Mutating a nanobody against an Isoptericola Hpt domain-containing protein

The surface that the binder covered on this Hpt domain-containing protein from Isoptericola consisted mainly of two helical stretches and the loop between them. It mixed charged and polar side chains with small and medium-sized nonpolar ones. The binder was a nanobody of 125 residues, with three variable loops called CDR1, CDR2 and CDR3. Every structure and binding effect described here was computed, and none was measured.

Target sequence: MSSSADRDDDGLADAVAALATRARRRNRARVEQVVRLLGPAGEAVEDPEARDHARRLCHAVAGSAGTFGDDELAESARDLEGTLDESPAVDEVVAMVGRLRDAVPGDERPDPTILRES

Starting nanobody sequence: EVQLVESGGGLVEAGGSLRLSCVASGLTDTIIAMAWFRQVPGQEREFVSHITNFNDKTYYADSVKGRFTISRDNAKNAMYLQMNELKPDDTAVYYCAAMVYFSLKYPRPESYEFWGQGTQVTVSS

Predicted structure:
């Protein structure tokens, strides 16, 4: 009983760690896409289709990051998502994209077997 | 980071057609738009056509509308330019360009970070 429960707990912990690793790599890729879509000067926020795609990426990041304990990333993504719904000033978007990039976990041990989402 | 290779150029009589290809390699998942430019020696590069990857929206220079069609194939990391009803004025070196940061200034060469080496198109009378 104890040995079987310990084995089950170890397997579950390994599975959760693998899911978290994959989720973090996917979120890093999504944040990179947001940066590319909105541009270094933020001017692409005026394009409704680019803005909407960036907003959907932020929504996905916020949900996933919160699930795996990346709370600063989740908050930053949620804030940017809400701001993109409101036709924001370009300078505000640039600042929020900077905060979003800074909130991505930087030196997490990447899983080299996880392919980037395209 | 991104490499672009054009092909399909050549010599063609006026009224003829050519199809240019551009194959991307390297960090191709960073590309959010691609374009064709052309250049006659001694002149600045001229915008021809642009396609965005996330919504397939296309743009054309007025001089080629109705004759040229841009398209892409994500599975092959390739972009194409179908050129119909070619005129001697279409003679130029055609360049493939890639944008990794979206810009509303897409008609300008400065909006594209990566470029191919070009393929010559020559249209004879």
């Amino acid at each position: 009983m104890s040995s079987s429960a310990d084995r089950d707990d170890d397997g579950l912990a390994d599975a959760v760690a693998a899911l978290a690793t994959r989720a973090r790599r996917r979120n890093r890729a999504r944040v990179e896409q947001v940066v590319r879509l909105l541009g270094p000067a933020g001017e692409a926020v005026e394009d409704p289709e680019a803005r909407d795609h960036a907003r959907r990426l932020c929504h996905a990041v916020a949900g996933s990051a919160g699930t795996f304990g990346d709370d600063e990333l989740a908050e930053s993504a949620r804030d940017l998502e809400g701001t993109l719904d409101e036709s924001p000033a370009v300078d505000e978007v640039v600042a929020m994209v900077g905060r979003l990039r800074d909130a991505v976990p930087g030196d997490e041990r990447p899983d080299p077997t996880i392919l980037r989402e395209s | 980071e991104v490499q672009l290779v054009e092909s399909g150029g050549g010599l063609v009589e006026a009224g003829g057609s050519l199809r240019l290809s551009c194959v991307a390699s390297g960090l191709t998942d960073t590309i959010i738009a691609m374009a064709w430019f052309r250049q006659v020696p001694g002149q600045e590069r001229e915008f021809v056509s642009h396609i965005t990857n996330f919504n397939d929206k296309t743009y054309y220079a007025d001089s080629v509308k109705g004759r040229f069609t841009i398209s892409r194939d994500n599975a092959k990391n390739a972009m194409y330019l179908q050129m119909n009803e070619l005129k001697p004025d279409d003679t130029a070196v055609y360049y493939c360009a890639a944008m990794v940061y979206f810009s509303l200034k897409y008609p300008r060469p400065e909006s594209y970070e990566f470029w191919g080496q070009g393929t010559q198109v020559t249209v004879s009378s």

Residues are numbered sequentially along each chain, without an antibody numbering scheme, and all mutations were in the nanobody. Each design was made from the best design so far and compared with it. The starting nanobody, which held that place at the outset, could not be placed on the target with confidence.

V100A, in CDR3, was predicted to impair binding. Alanine removed two methyl groups from the side chain, but neither version of the nanobody had a dependable pose, so the loss could not be traced to a contact. V100 stayed.

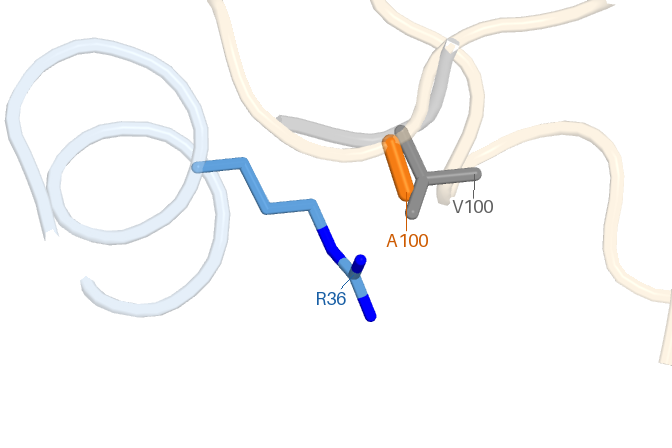
V100A beside target R36, with the old side chain in gray, the new one in orange and target residues in blue. The close-ups each come from a single predicted structure, whose polar contacts are dashed; the text follows the consensus of the predictions, so the two can differ.

With D29L, in CDR1, the modelled interface deteriorated. A short, negatively charged side chain became a hydrophobic one. The binding position was uncertain both before and after, which left no contacts to explain the result, and D29 was retained.

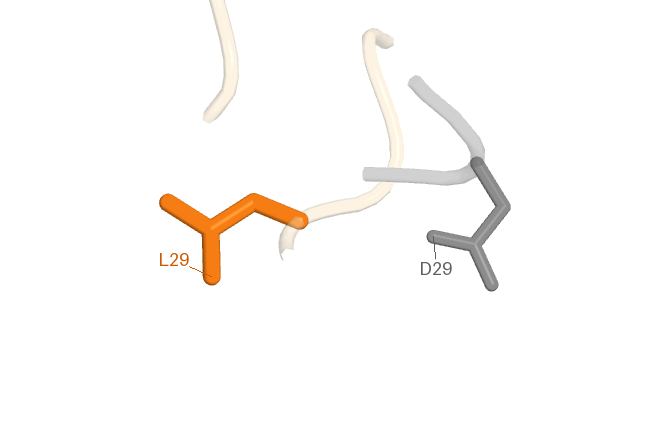
D29L, with the old binder laid onto the new pose and no target residue near enough to draw.

The combination T28V+I32Q+F102Y+P107R was predicted to weaken binding. It changed two residues in CDR1 and two in CDR3, and the nanobody still had no reliable placement. No single mutation could be blamed, and the starting sequence remained the best design so far.

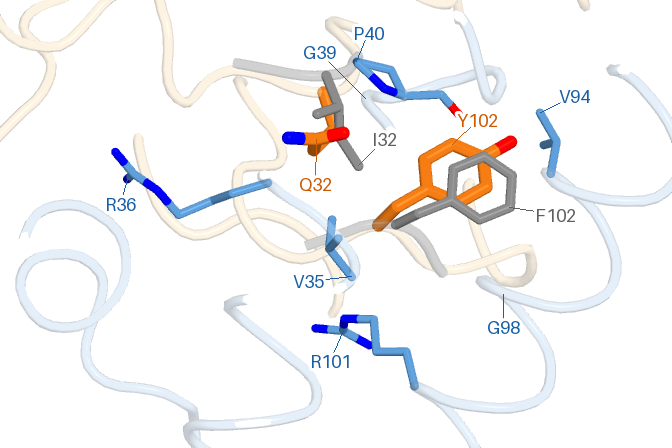
F102Y and I32Q, with the old binder laid onto the new pose, near target residues including V35, R36, G39 and P40.

L104R, in CDR3, improved the modelled interface. Where the leucine version had lacked a credible pose, R104 formed a salt bridge with target E46 and a hydrogen bond involving backbone atoms with target E43. Both partners lay in the acidic loop between the helices, so a long, positively charged side chain plausibly helped to settle the nanobody there. This became the best design so far.

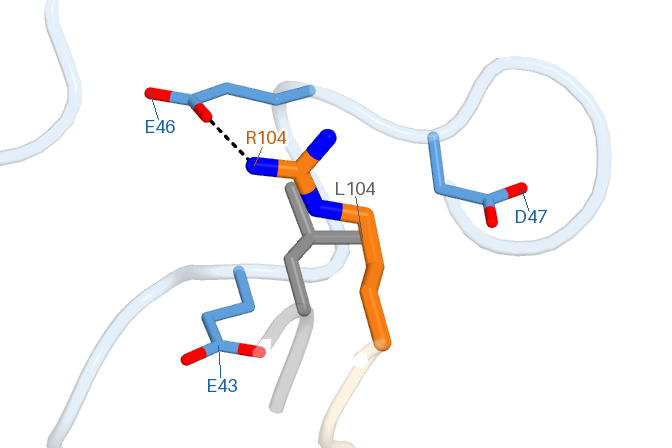
L104R with target E43, E46 and D47.

V100T left the modelled interface essentially unchanged. In CDR3, V100 had only grazed target R36, whereas T100 made two hydrogen bonds to it, one involving the backbone. Threonine has nearly the shape of valine, with a hydroxyl in place of one methyl group. New hydrogen bonds need not bring a net gain, since polar groups give up bonds to water to make them. The mutation was not adopted.

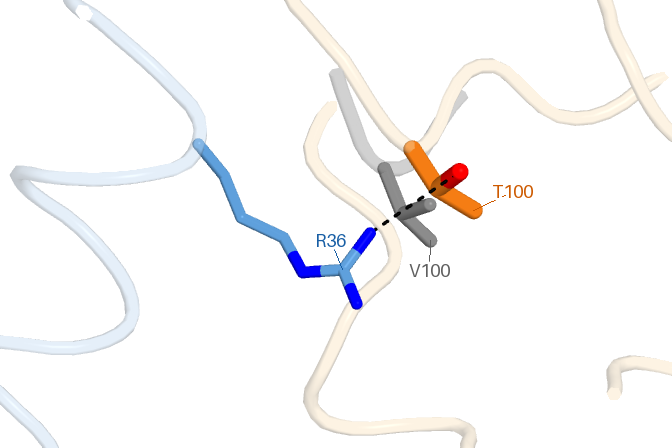
V100T next to target R36.

I32Q, in CDR1, was predicted to impair binding severely. I32 had rested against target R36 and L37, and with glutamine in its place the nanobody no longer had a dependable pose. Losing a branched hydrophobic side chain had probably removed support that this version of the interface needed. The L104R design remained the best so far.

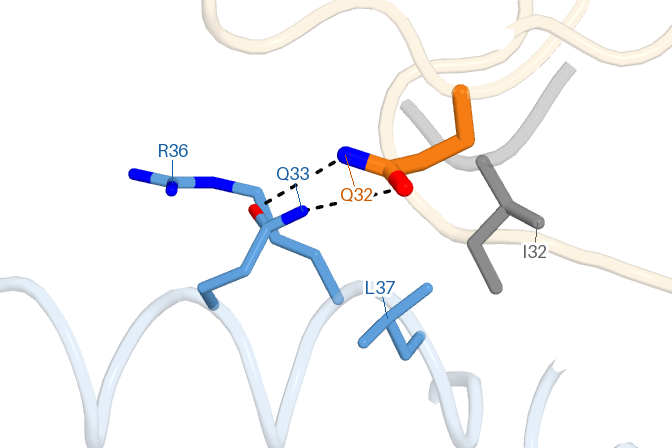
I32Q with target Q33, R36 and L37.

With I32Q+T52V+V100T+F102Y, the modelled interface improved. Q32 gave up the isoleucine's contact with target L37, but stayed against target R36 and hydrogen-bonded to target Q33. T100 replaced the valine's glancing touch on R36 with two hydrogen bonds. Position 52, in CDR2, had no consistent target contact as either threonine or valine.

In CDR3, Y102 kept the phenylalanine's backbone-to-backbone hydrogen bond with target R36 and its packing against target L37, A44 and A50. It no longer packed against target E43, and it hydrogen-bonded to target D47, which the phenylalanine had simply leaned on. Nearby, nanobody R104 lost its backbone hydrogen bond with E43 and came to rest against D47. The gain belonged to the set as a whole, and it showed that I32Q, so damaging alone, could be accommodated alongside other mutations. All four were carried forward in the new best design so far.

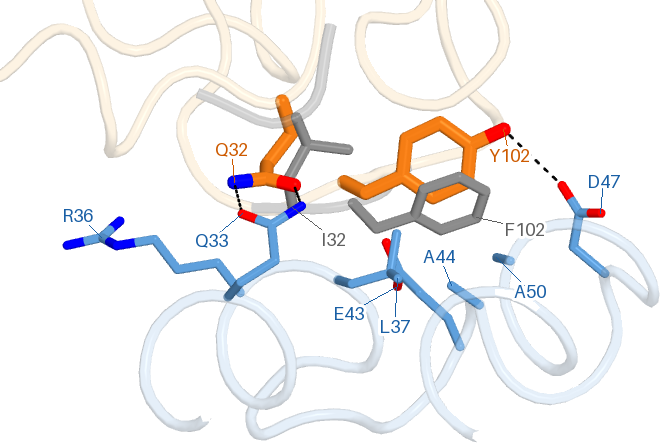
F102Y and I32Q with target Q33, R36, L37, E43, A44, D47 and A50.

Q32E caused the modelled interface to deteriorate sharply. Q32 had hydrogen-bonded to target Q33 and lain against target R36, while the glutamate version could not be placed reliably. The two side chains are similar in size, but glutamate is charged and cannot donate a hydrogen bond. Either difference might have mattered, and a nearby arginine was evidently not enough to make an acid welcome. Q32 was kept.

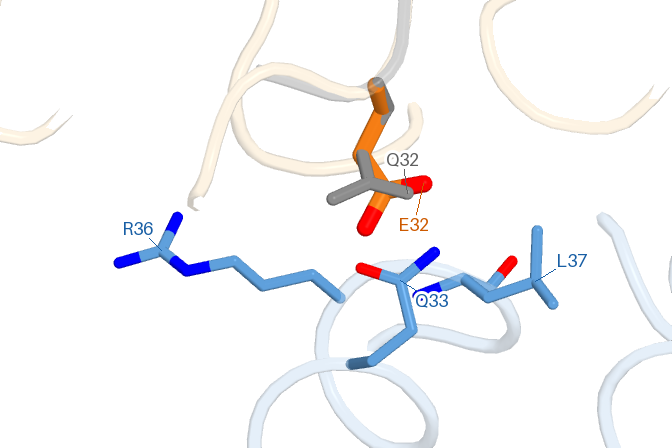
Q32E laid onto the earlier design's pose, with target Q33, R36 and L37.

The reversion T100V was predicted to impair binding greatly. T100 had made two hydrogen bonds to target R36, and without its hydroxyl the pose became uncertain. The same pair of residues had been about equivalent in the L104R design. This suggested that the hydroxyl became important once positions 32, 52 and 102 had changed, perhaps because Q32 and T100 engaged R36 together. T100 stayed.

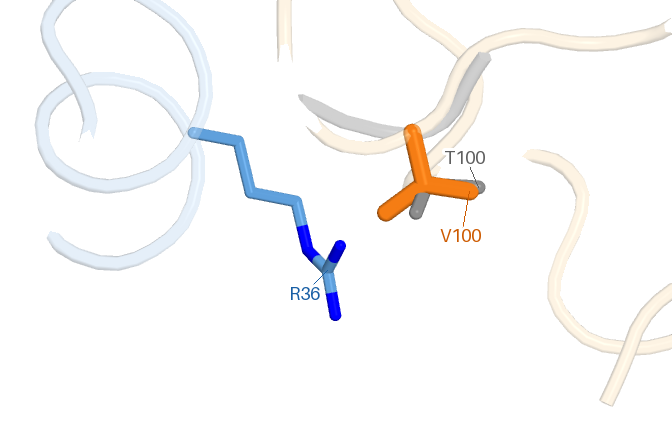
T100V laid onto the earlier design's pose, beside target R36.

For Y102R, the predicted loss of binding was large. The tyrosine had sat against target L37, A44 and A50 while hydrogen-bonding to R36 and D47, and the arginine version had no trustworthy pose. Arginine could in principle pair with D47, but its flexible, charged side chain was probably a poor substitute for a flat ring on that nonpolar patch. Y102 was retained.

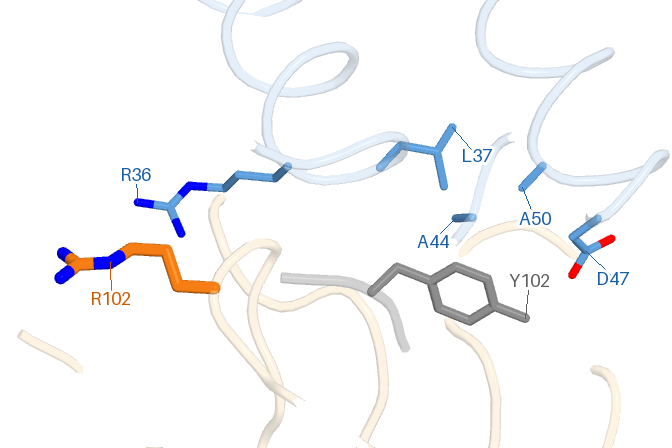
Y102R laid onto the earlier design's pose, with target R36, L37, A44, D47 and A50.

Under T100M+Y101I+S103T+R104G, the modelled interface deteriorated badly. These CDR3 residues had all touched the target: T100 hydrogen-bonded to R36, Y101 packed against R36 and P40, S103 hydrogen-bonded to E43, and R104 lay against D47. Afterwards no placement was reliable. Losing the hydroxyl at position 100 might have been enough, given T100V, but the aromatic ring at 101 and the side chain at 104 went too, and the effects could not be separated. None of the four was kept.

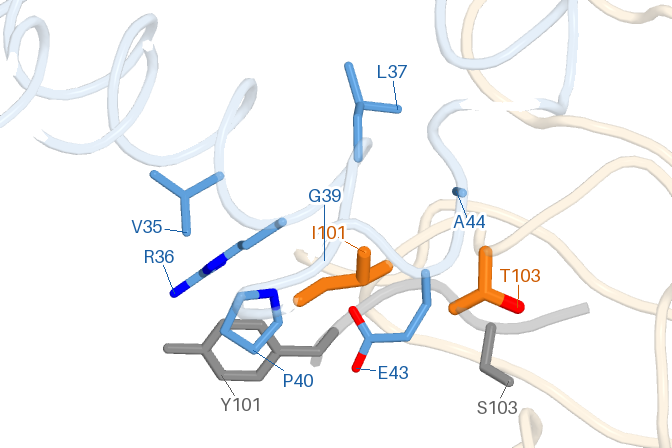
Y101I and S103T near target residues including R36, P40, E43 and A44.

R104L, which restored the original CDR3 leucine, was predicted to improve binding. By this stage the arginine's contacts amounted to packing against target D47, with no steady salt bridge to target E46, and leucine packed against D47 as well. The contacts therefore did not explain the gain. One possibility was that, once other residues held the pose, a compact side chain did the same job with less cost in lost flexibility and hydration. This became the best design so far.

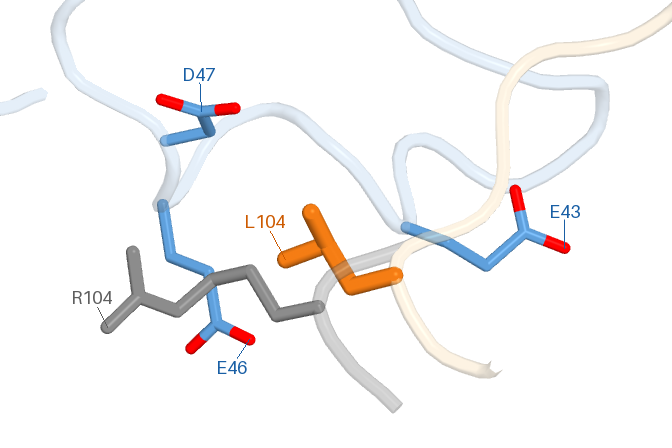
R104L with target E43, E46 and D47.

With D29K, in CDR1, the modelled interface deteriorated steeply. D29 had only brushed target Q33 and R116, yet the lysine version had no dependable pose. Such light contacts hardly accounted for so large an effect. An acid may have suited the neighbourhood of R116 through longer-range attraction, which lysine would reverse and the earlier leucine would simply remove. D29 stayed.

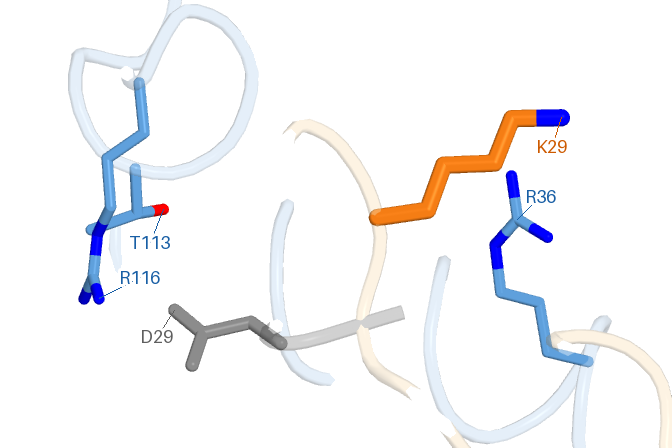
D29K laid onto the earlier design's pose, with target R36, T113 and R116.

G26T+D29N+Y101W+L104W was predicted to impair binding heavily. In CDR1, G26 had made no lasting target contact and D29 had lightly touched target Q33 and R116. In CDR3, Y101 had lain against target R36 and P40, and L104 against target D47. The mutated nanobody could not be positioned with confidence. Two bulky tryptophans, the lost charge and a less flexible backbone at position 26 were all possible causes, and the whole set was dropped.

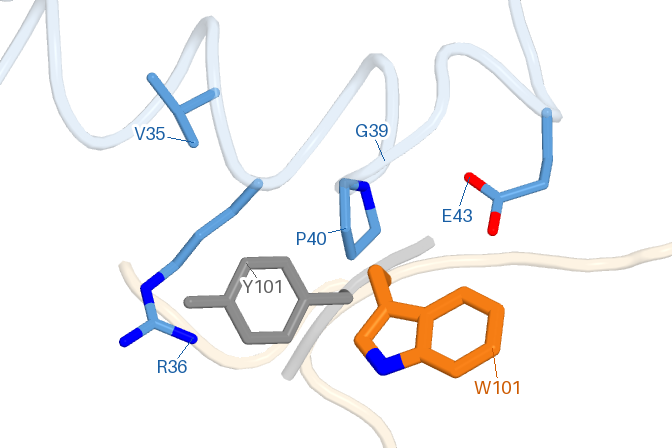
Y101W laid onto the earlier design's pose, with target V35, R36, G39, P40 and E43.

Y102E brought a large deterioration of the modelled interface. The tyrosine's packing against target L37, A44 and A50 and its hydrogen bonds to R36 and D47 gave way to an uncertain pose. Glutamate would have put a negative charge near D47, but since arginine had also fared badly, the simpler inference was that this position needed its uncharged aromatic ring. Y102 again stayed.

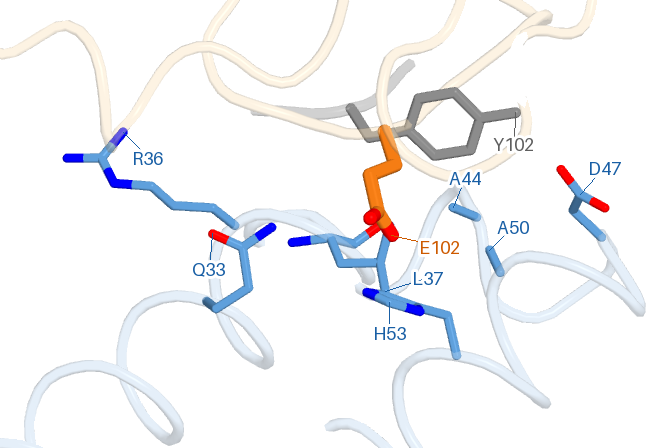
Y102E laid onto the earlier design's pose, near target residues including R36, L37, A44, D47 and A50.

N53H, in CDR2, made no appreciable difference to predicted binding. Neither asparagine nor histidine at this nanobody position kept a consistent contact with the target, which probably explained why the swap was tolerated. It was not carried forward.

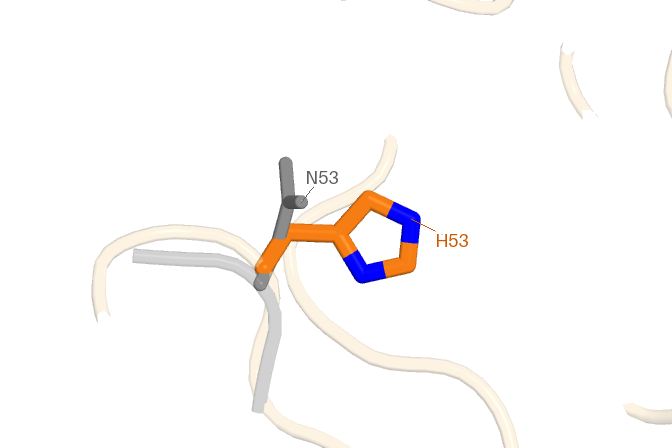
N53H, with no target residue close enough to be drawn.

After T28V, in CDR1, the modelled interface was much as before. A hydroxyl became a methyl group, the same exchange as in T100V, but here neither side chain had a steady partner on the target. The cost of that exchange seemed to depend on what the hydroxyl had been doing. T28 was left in place.

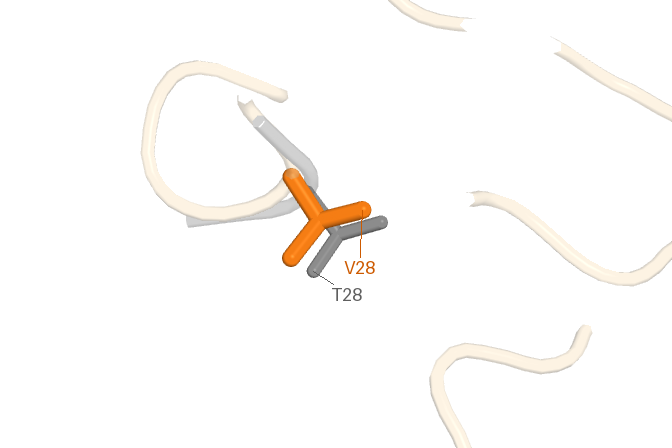
T28V, with no target residue within drawing range.

The best design overall was the one produced by R104L, which differed from the start by I32Q+T52V+V100T+F102Y. It was predicted to bind far better than the starting nanobody, although confidence in its modelled interface was only moderate.

Final nanobody sequence: EVQLVESGGGLVEAGGSLRLSCVASGLTDTIQAMAWFRQVPGQEREFVSHIVNFNDKTYYADSVKGRFTISRDNAKNAMYLQMNELKPDDTAVYYCAAMTYYSLKYPRPESYEFWGQGTQVTVSS

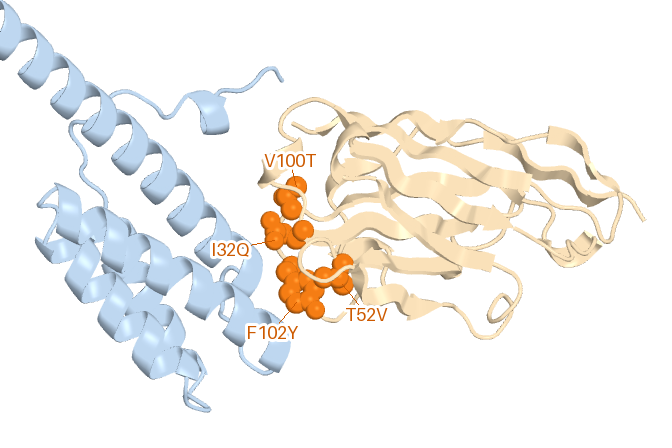
The final complex, with the target in pale blue, the nanobody in pale orange and the side chains that differ from the start as orange spheres.

The predictions favored a binder that gathered around target R36. Nanobody T30, Q32 and Y101 packed against it, while T100 and the backbone of Y102 hydrogen-bonded to it. Position 100 called for a small hydroxyl-bearing side chain, and position 32 for a neutral amide that could reach target Q33, though glutamine was favored only in combination with the other mutations. Position 102 called for an aromatic ring over target L37, A44 and A50, with tyrosine adding a hydrogen bond to D47. At position 104, leucine was preferred against D47 in the final setting, even though arginine had helped earlier.

Other nanobody residues completed the modelled interface without being tested singly. F54 lay against target L37, E49, A50 and H53, N55 hydrogen-bonded to target E49, L27 rested on target R116, and Y101 also covered target P40. The predictions argued against either charge at nanobody position 102, glutamate at 32, lysine or leucine in place of D29, and removal of the T100 hydroxyl once its partner mutations were present.